The target, a bacterial growth inhibitor, had the sequence: MTSTVELGEVYVCVFPFTSGQAAKARPVLVLMDLGPDCLVCRITSVPHRGFLDLPVANWQEAGLEKPSTIRLSRLVTVEKPLLRLRIGRLAREDFDRVRALWNEKFRL

The starting binder, an antibody Fv, had these heavy and light variable domains: VH: EVQLVQSGAEVKKPGASVKVSCKASGYSFTYRRYHWVRQAPGQGLEWIGGISPQFGETIYRRKFQGRVTMTADTSTSTVYMELSSLRSEDTAVYYCARPSWDENNYWGQGTLVTVSS VL: DVQVTQSPSSLSASVGDRVTITCRSSQSLYEQYDGALLSWYLHKPGKAPQLLIYEGSNRKSGVPDRFSGSGSGTDFTLTISSLQPEDFATYYCMQLDSRRATFGQGTKVEIK

Predicted structure:
Amino acid sequence: MTSTVELGEVYVCVFPFTSGQAAKARPVLVLMDLGPDCLVCRITSVPHRGFLDLPVANWQEAGLEKPSTIRLSRLVTVEKPLLRLRIGRLAREDFDRVRALWNEKFRL
Amino acid sequence: EVQLVQSGAEVKKPGASVKVSCKASGYSFTYRRYHWVRQAPGQGLEWIGGISPQFGETIYRRKFQGRVTMTADTSTSTVYMELSSLRSEDTAVYYCARPSWDENNYWGQGTLVTVSS
Amino acid sequence: DVQVTQSPSSLSASVGDRVTITCRSSQSLYEQYDGALLSWYLHKPGKAPQLLIYEGSNRKSGVPDRFSGSGSGTDFTLTISSLQPEDFATYYCMQLDSRRATFGQGTKVEIK
């Protein structure tokens, strides 16, 4: 079993309980393999139009069941075992748009 | 919308092989993971294995390792399960499925495979 | 292999009864998150399994609200608040992970 994940892969990630509820599963985009951890951002089927939001053009290829939005504003580092289910990989076209948006907006 | 349609019932002798097909309708065939599940008479649902055409991966339950082969043909949007060295306990209804973490799951109608001497 | 243990194996009930079925999913150090990928299915002879509950507690669209799922830690529950004639069937929990789909052994709900 490999512990590596690849940039652009889409997983169902399980997040720790919010108060009194079962753990929440959400699709995420893999952005960086950090060894035992992984940097991801959330993917949602709820439309959002912020400056760090990107519609997924080829959402079926990404393993998603509905038109979806990548939310680069929703970054989180998670332990790799919480990436419970690999459901797909962004199409090249979508990944290129993610890269472009990232390189444009994320400057320190 | 995904729909899974399986091949018809089969009757086999012990020691033979059976190959069951499952045709998916929909543009997303390559980008999904398909599973095979069976139910023998009087028994519960039993996972056999799964295949991802996109990632080129097959995983089989250890019990079936060496007797089962799963393949996919993207040109016909069809997954196959072949089970060899059939025994009477392999008599079961075989299902293909596309489960999901959310509500978007799909099952084939089932294929009865009967193994009789 | 992941183990999913379901209880009881069978039960007899009357229309209108409250029915509770339990499932324990055990996998690894992270088993407290198993509920997020736990589903409940209804299965009748001659038909494909039908999804009732996904993510431990979410009803599939079209499933009556008498069906509810809950759980904490490693223990999960399907509850039917008022059993109807069409609810006599076998129920399965299923744990999904990256590669596998593991079913509990099933609970047959029979007419008393």
């Amino acid at each position: 079993m490999t512990s590596t994940v690849e940039l652009g892969e889409v997983y169902v990630c399980v997040f720790p309980f919010t108060s009194g509820q079962a753990a929440k599963a959400r699709p995420v985009l893999v952005l960086m393999d950090l060894g035992p951890d992984c940097l991801v951002c959330r993917i949602t089927s709820v439309p959002h139009r912020g400056f760090l939001d990107l519609p997924v053009a080829n959402w079926q290829e990404a393993g998603l069941e509905k038109p979806s939005t990548i939310r680069l504003s929703r970054l989180v580092t998670v332990e790799k075992p919480l990436l419970r289910l690999r459901i797909g990989r962004l199409a090249r076209e979508d990944f290129d748009r993610v890269r472009a948006l990232w390189n444009e907006k994320f400057r320190l | 919308e995904v729909q899974l349609v399986q091949s018809g019932a089969e009757v086999k002798k012990p020691g033979a092989s059976v190959k069951v097909s499952c045709k998916a309708s929909g543009y997303s065939f390559t980008y999904r993971r398909y599973h095979w599940v069976r139910q023998a008479p009087g028994q519960g649902l039993e996972w056999i294995g799964g295949i991802s055409p996109q990632f080129g991966e097959t995983i089989y339950r250890r019990k079936f390792q060496g007797r089962v082969t799963m393949t996919a043909d993207t040109s016909t949007s069809t997954v196959y399960m072949e089970l060899s060295s059939l025994r009477s306990e392999d008599t079961a209804v075989y299902y293909c499925a596309r489960p999901s973490w959310d509500e978007n799951n799909y099952w084939g109608q089932g294929t009865l495979v009967t193994v009789s001497s | 292999d992941v183990q999913v243990t379901q209880s009881p194996s069978s039960l007899s009930a009357s229309v209108g009864d409250r029915v509770t079925i339990t499932c324990r999913s055990s996998q690894s150090l992270y088993e407290q998150y198993d509920g997020a990928l736990l589903s409940w299915y209804l299965h009748k002879p001659g038909k494909a399994p039908q999804l009732l509950i996904y993510e431990g507690s979410n009803r599939k669209s079209g499933v009556p609200d008498r069906f509810s799922g809950s759980g904490s830690g490693t223990d999960f529950t399907l509850t039917i608040s008022s059993l109807q004639p069409e609810d006599f069937a076998t129920y399965y929990c299923m744990q999904l992970d990256s590669r596998r789909a593991t079913f509990g052994q099933g609970t047959k709900v029979e007419i008393k």

Residues were numbered sequentially along each chain. The site on the target combined nonpolar strand residues (Val12, Val14, Leu85 and Ile87), the basic Arg84 and Arg86, and a helix and loop running from Gln60 to the acidic Glu65. The heavy chain initially faced that helix and loop and the region around Arg86, while the light chain covered Val14, Leu82 and Arg84. All structures and binding outcomes were predicted from modelled complexes, and none was measured. Each step mutated the best design so far, called the template.

## Step 1: heavy Arg32Tyr

Heavy Arg32, in CDR-H1, formed a salt bridge with target Glu65, lay against Gly63 and hydrogen-bonded to the backbone of Gln60 and Leu64. Under Arg32Tyr, interaction with the target was predicted to be strongly disfavoured, and the template was retained. The variant could not be placed reliably, plausibly because tyrosine lacked the charge and multiple hydrogen-bond donors that suited this loop.

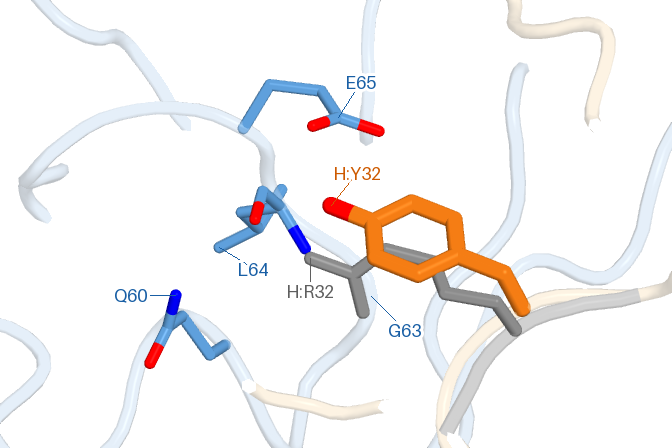
Heavy Arg32Tyr laid onto the earlier pose, with the old side chain in gray, the new in orange and target Gln60, Gly63, Leu64 and Glu65 in blue. Throughout, dashed lines are the polar contacts of just the one model drawn; the discussion ignores those that don't recur across predictions.

## Step 2: heavy Tyr31Gly

The neighbouring heavy Tyr31, which rested on target Glu61, was changed to glycine. The variant's predicted affinity rose above the template's, and the mutation was carried forward. Gly31 only grazed target Arg86, Ile87 and Gly88, but the pose shifted, and heavy Arg32 gained contact with target Ile87 and a hydrogen bond to the Gly63 backbone. Removing the ring may have let CDR-H1 settle closer.

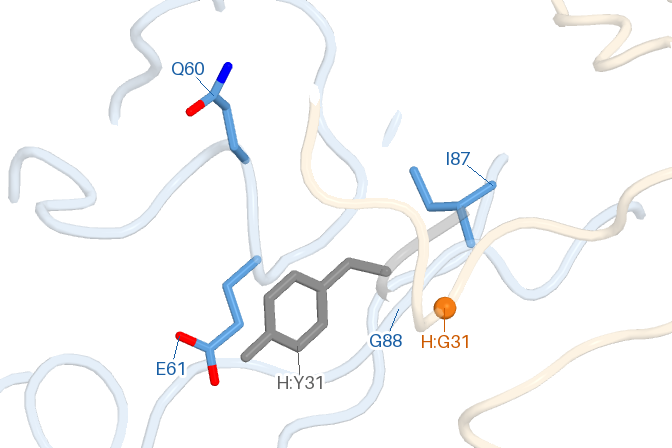
Heavy Tyr31Gly beside target Gln60, Glu61, Ile87 and Gly88.

## Step 3: heavy Arg98Lys

Heavy Arg98, in CDR-H3, formed another salt bridge with target Glu65. After Arg98Lys, the computed affinity was far lower, so arginine stayed. Lysine kept the bridge, but the binder moved, separating heavy Arg32 from target Ile87 and ending the packing of light Tyr30 against target Glu79. Charge alone seemed insufficient, and the flat guanidinium group may have helped set the orientation.

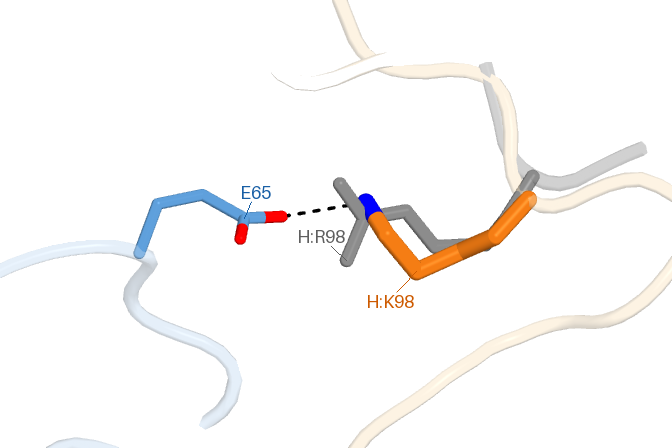
Heavy Arg98Lys with target Glu65.

## Step 4: light Leu37Phe

Light Leu37, in CDR-L1, lay against target Arg84 and Leu85. In the Leu37Phe variant, the modelled interaction was roughly preserved, and the template stood. The ring additionally reached target Val12 and Val14, while other contacts were traded: heavy Trp101, for example, gained target Leu85 but lost Ala25 and Glu65. This nonpolar patch apparently accommodated a larger residue without net benefit.

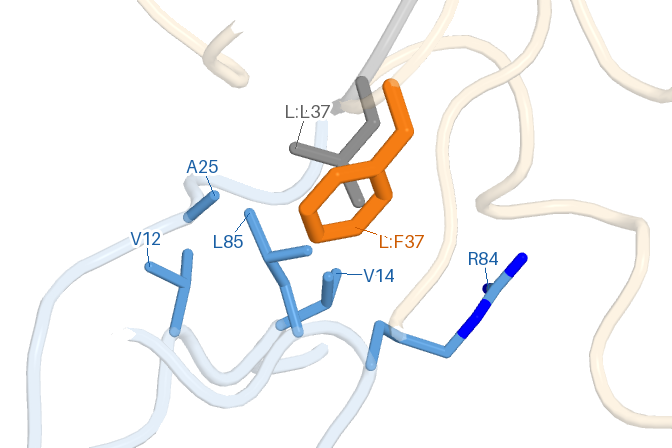
Light Leu37Phe among target Val12, Val14, Ala25, Arg84 and Leu85.

## Step 5: light Ser98Ile

Light Ser98, in CDR-L3, shared a backbone-to-backbone hydrogen bond with target Arg84. Under Ser98Ile, binding was expected to be heavily disfavoured, and the mutation was dropped. No dependable pose emerged. Although the bond did not involve the side chain, a bulky, β-branched residue may have kept the two backbones from aligning.

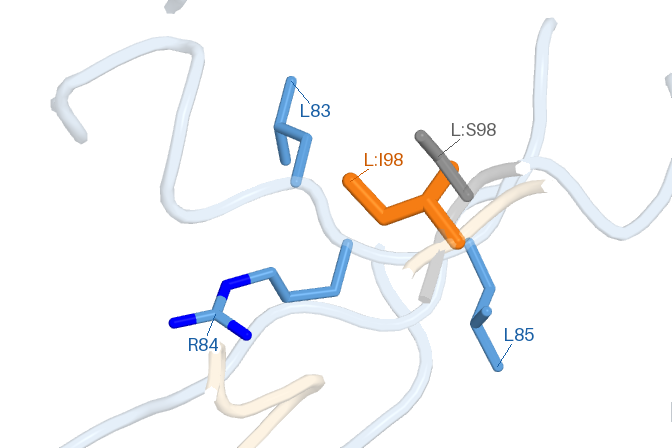
Light Ser98Ile laid onto the earlier pose, near target Leu83, Arg84 and Leu85.

## Step 6: light Tyr33Ile and Leu96Thr

Two light-chain residues changed together: Tyr33, which covered target Val14, Pro16, Ala23 and Leu82, became isoleucine, and Leu96, which touched target Leu85, became threonine. Predicted affinity sank far below that of the template, which was kept. The variant's placement was uncertain. Both mutations reduced the surface available for nonpolar packing, but their effects could not be separated.

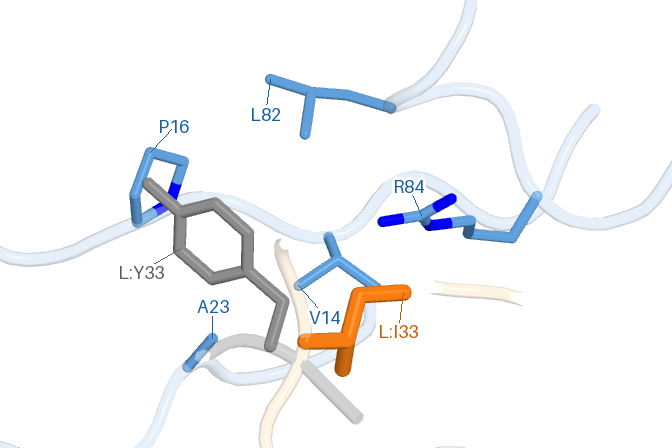
Light Tyr33Ile with target Val14, Pro16, Ala23, Leu82 and Arg84.

## Step 7: heavy Asn104Ile

Heavy Asn104, in CDR-H3, sat against target Glu65. After Asn104Ile, the modelled affinity was much lower, and the template was unchanged. The complex had no convincing arrangement. A branched hydrocarbon may have crowded the glutamate or shielded it from water without offering a hydrogen bond.

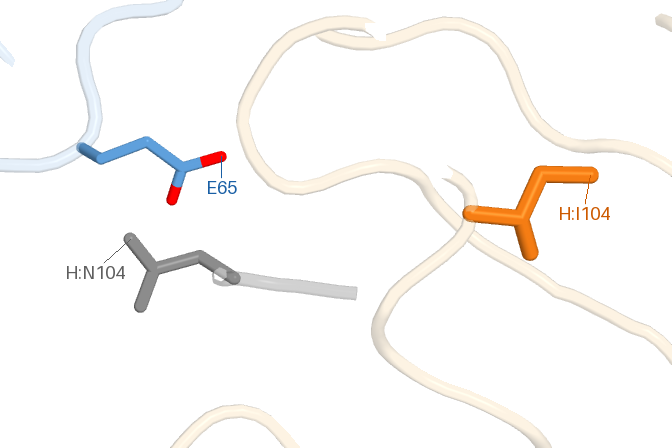
Heavy Asn104Ile laid onto the earlier pose, beside target Glu65.

## Step 8: heavy Arg33Tyr and Asn104Gly

Heavy Arg33, which had no stable target contact, became tyrosine, while heavy Asn104, next to target Glu65, became glycine. In this variant the predicted interaction was strengthened, and both mutations entered the template. Tyr33 likewise made no lasting contact and Gly104 only brushed Glu65, but heavy Arg32 gained a backbone-to-backbone hydrogen bond with target Ile87. Extra room near Glu65 would fit both substitutions at position 104, although the gain could equally have come from Tyr33.

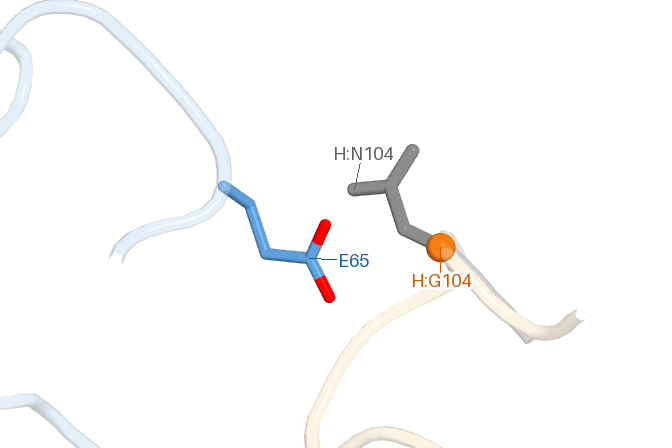
Heavy Asn104Gly with target Glu65.

## Step 9: heavy Arg32Tyr

Arg32Tyr was repeated in the new template, where heavy Arg32 paired with target Glu65 and both touched and hydrogen-bonded to Gly63 and Ile87. Under this mutation, interaction was again predicted to be strongly disfavoured, and arginine remained. Tyrosine scarcely reached target Gln60 and Glu61, the pose shifted, and heavy Tyr27 and Thr30 lost contacts. The arginine thus appeared to anchor much of CDR-H1.

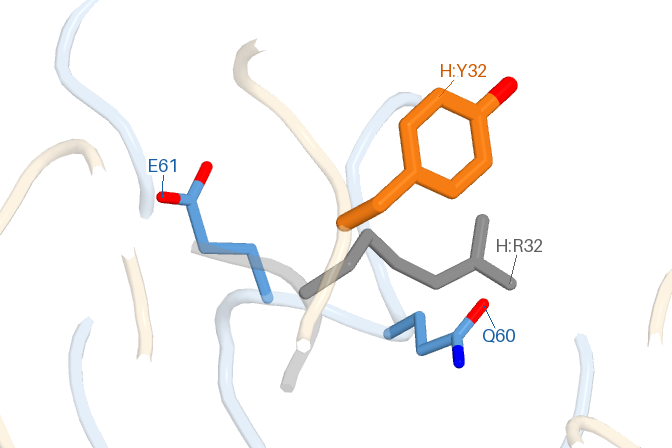
Heavy Arg32Tyr near target Gln60 and Glu61, with the old binder laid onto the new pose.

## Step 10: light Ser98Gly

Light Ser98, still bonded to the backbone of target Arg84, was changed to glycine. Computed affinity fell far below the template's, so serine was kept. Gly98 merely skimmed target Arg84 and Leu85, and the binder shifted, losing some CDR-H1 contacts. Glycine may have made CDR-L3 too flexible, whereas isoleucine had perhaps been too large.

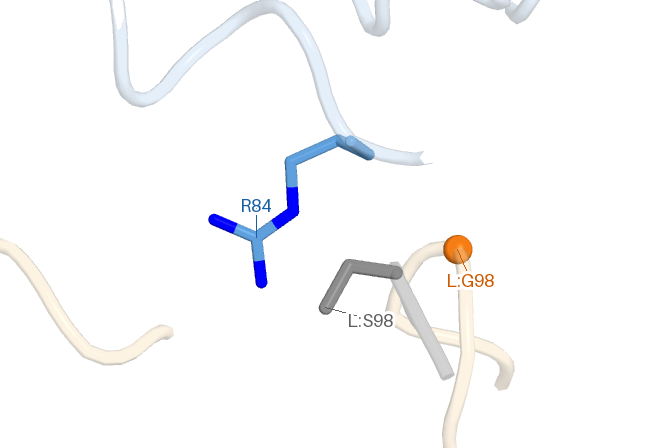
Light Ser98Gly near target Arg84, with the old binder laid onto the new pose.

## Step 11: light Asp34Asn

Light Asp34, in CDR-L1, had paired with target Arg84 at the start but had no persistent contact in this template. After Asp34Asn, the predicted affinity was higher, and the variant became the template. Asn34 made no steady contact either, but light Ala36 gained target Lys24 and Ala25, and light Leu37 also reached Ala25. Removing the charge may have repositioned the loop; no direct contact explained the result.

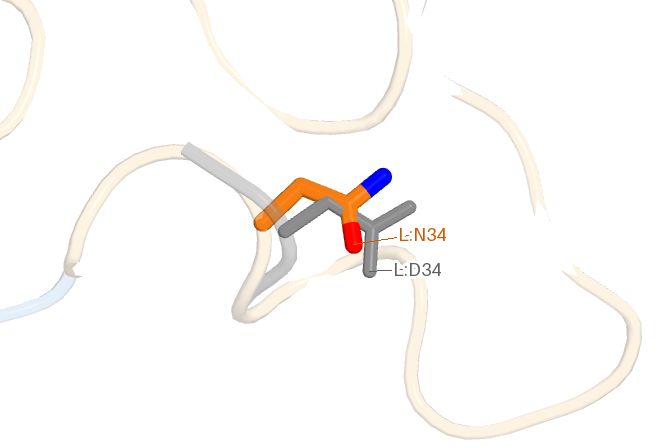
Light Asp34Asn, with no target residue close enough to be drawn.

## Step 12: heavy Trp101Ser

Heavy Trp101, in CDR-H3, spanned target Val12, Ala25, Leu64, Glu65 and Ile87. In the Trp101Ser variant, the modelled interaction was greatly weakened, and the mutation was discarded. No reliable pose was found. Serine was presumably too small and polar to replace an indole bridging the target's strands and loop.

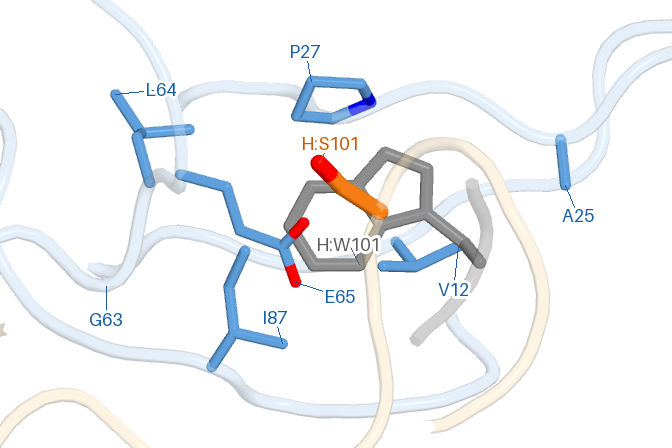
Heavy Trp101Ser among target Val12, Ala25, Pro27, Gly63, Leu64, Glu65 and Ile87.

## Step 13: heavy Tyr27Lys and light Ala36Leu

Heavy Tyr27 leaned on target Gln60 and hydrogen-bonded to the Gly63 and Leu64 backbone, while light Ala36 touched target Val14, Ala23, Lys24 and Ala25. Under Tyr27Lys and Ala36Leu together, binding was predicted to be disfavoured, and neither was adopted. Lys27 held no stable contact, Leu36 lost Ala25, and other heavy-chain contacts were rearranged. Either the missing tyrosine or crowding by leucine could have been responsible.

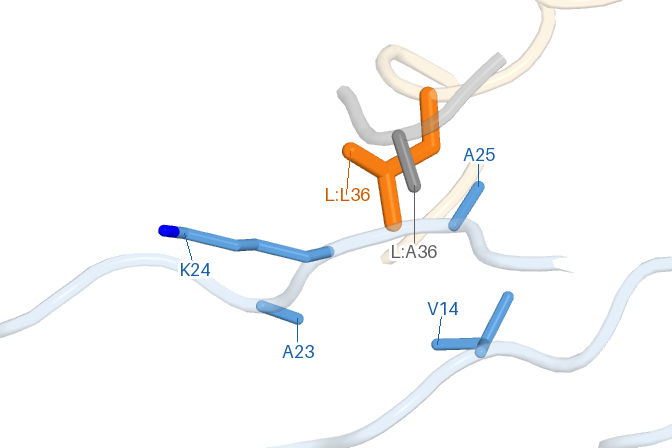
Light Ala36Leu with target Val14, Ala23, Lys24 and Ala25.

## Step 14: heavy Gly31Tyr and light Ser98Gly

Heavy Gly31, by now sharing a backbone hydrogen bond with target Ile87, reverted to tyrosine, and light Ser98, now only brushing target Arg84 and Leu85, became glycine. Expected affinity dropped below that of the template, which stayed in place. Tyr31 exchanged the Ile87 bond for contact with target Gln60 and Glu61, while Gly98 remained marginal. The decline agreed in direction with steps 2 and 10, but could not be assigned to either mutation.

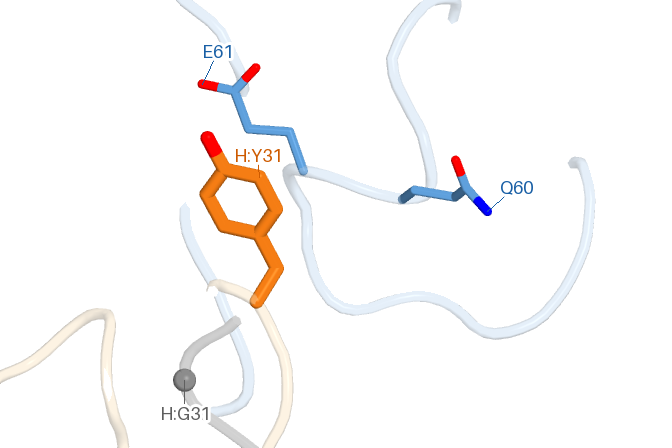
Heavy Gly31Tyr near target Gln60 and Glu61, with the old binder laid onto the new pose.

## Step 15: heavy Gly31Ile

Heavy Gly31, with its backbone bond to target Ile87, was next mutated alone. After Gly31Ile, the computed affinity was far lower, and glycine was retained. Ile31 rested on target Glu61 without that bond, and heavy Gly26 and Tyr27 also lost hydrogen bonds. Like tyrosine, isoleucine probably held CDR-H1 away from the target strand.

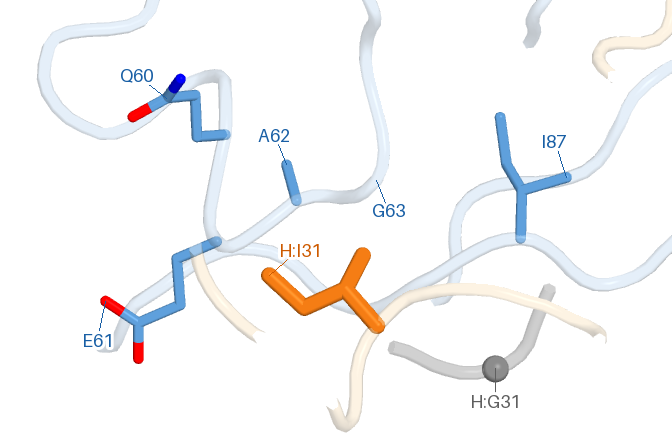
Heavy Gly31Ile near target Gln60, Glu61, Ala62, Gly63 and Ile87, with the old binder laid onto the new pose.

## What the predictions favoured

The best design, from step 11, carried heavy Tyr31Gly, Arg33Tyr and Asn104Gly with light Asp34Asn. It was predicted to bind far better than the starting antibody, through a confidently modelled interface.

Its sequences were: VH: EVQLVQSGAEVKKPGASVKVSCKASGYSFTGRYYHWVRQAPGQGLEWIGGISPQFGETIYRRKFQGRVTMTADTSTSTVYMELSSLRSEDTAVYYCARPSWDEGNYWGQGTLVTVSS VL: DVQVTQSPSSLSASVGDRVTITCRSSQSLYEQYNGALLSWYLHKPGKAPQLLIYEGSNRKSGVPDRFSGSGSGTDFTLTISSLQPEDFATYYCMQLDSRRATFGQGTKVEIK

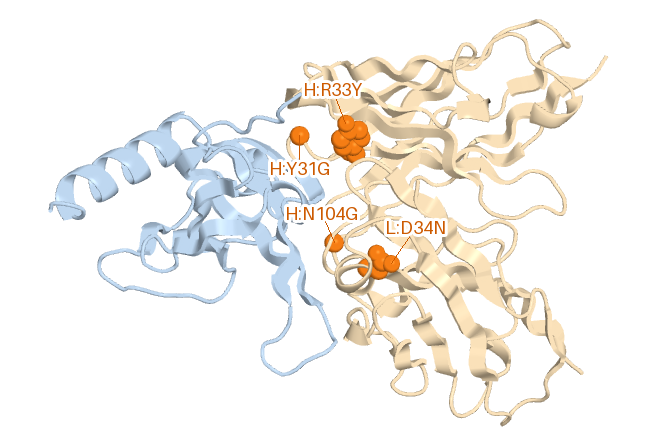
The whole final complex, with the target in pale blue, the binder in pale orange and side chains differing from the start as orange spheres.

The predictions favoured arginines at heavy 32 and 98 to engage target Glu65, and tryptophan at heavy 101 over the adjoining nonpolar surface. Glycine at heavy 31 suited backbone pairing with target Ile87, while light 98 was best served by serine and light 34 by neutral asparagine. Light 37 accepted leucine or phenylalanine. Support for heavy Tyr27, Tyr33 and Gly104, and for light Tyr33, Ala36 and Leu96, came only from paired mutations. Salt bridges from heavy Glu57, light Glu55 and light Asp97 to target Arg86, Arg26 and Arg84, respectively, were modelled but never probed.

The predictions argued against bulk at heavy 31, isoleucine at heavy 104, isoleucine or glycine at light 98, shrinking heavy Trp101, and replacing either anchoring arginine, even with lysine at heavy 98. Overall, they favoured a binder that met the acidic loop with arginine, covered the strands with aromatic and nonpolar side chains, and left room for the backbones to meet.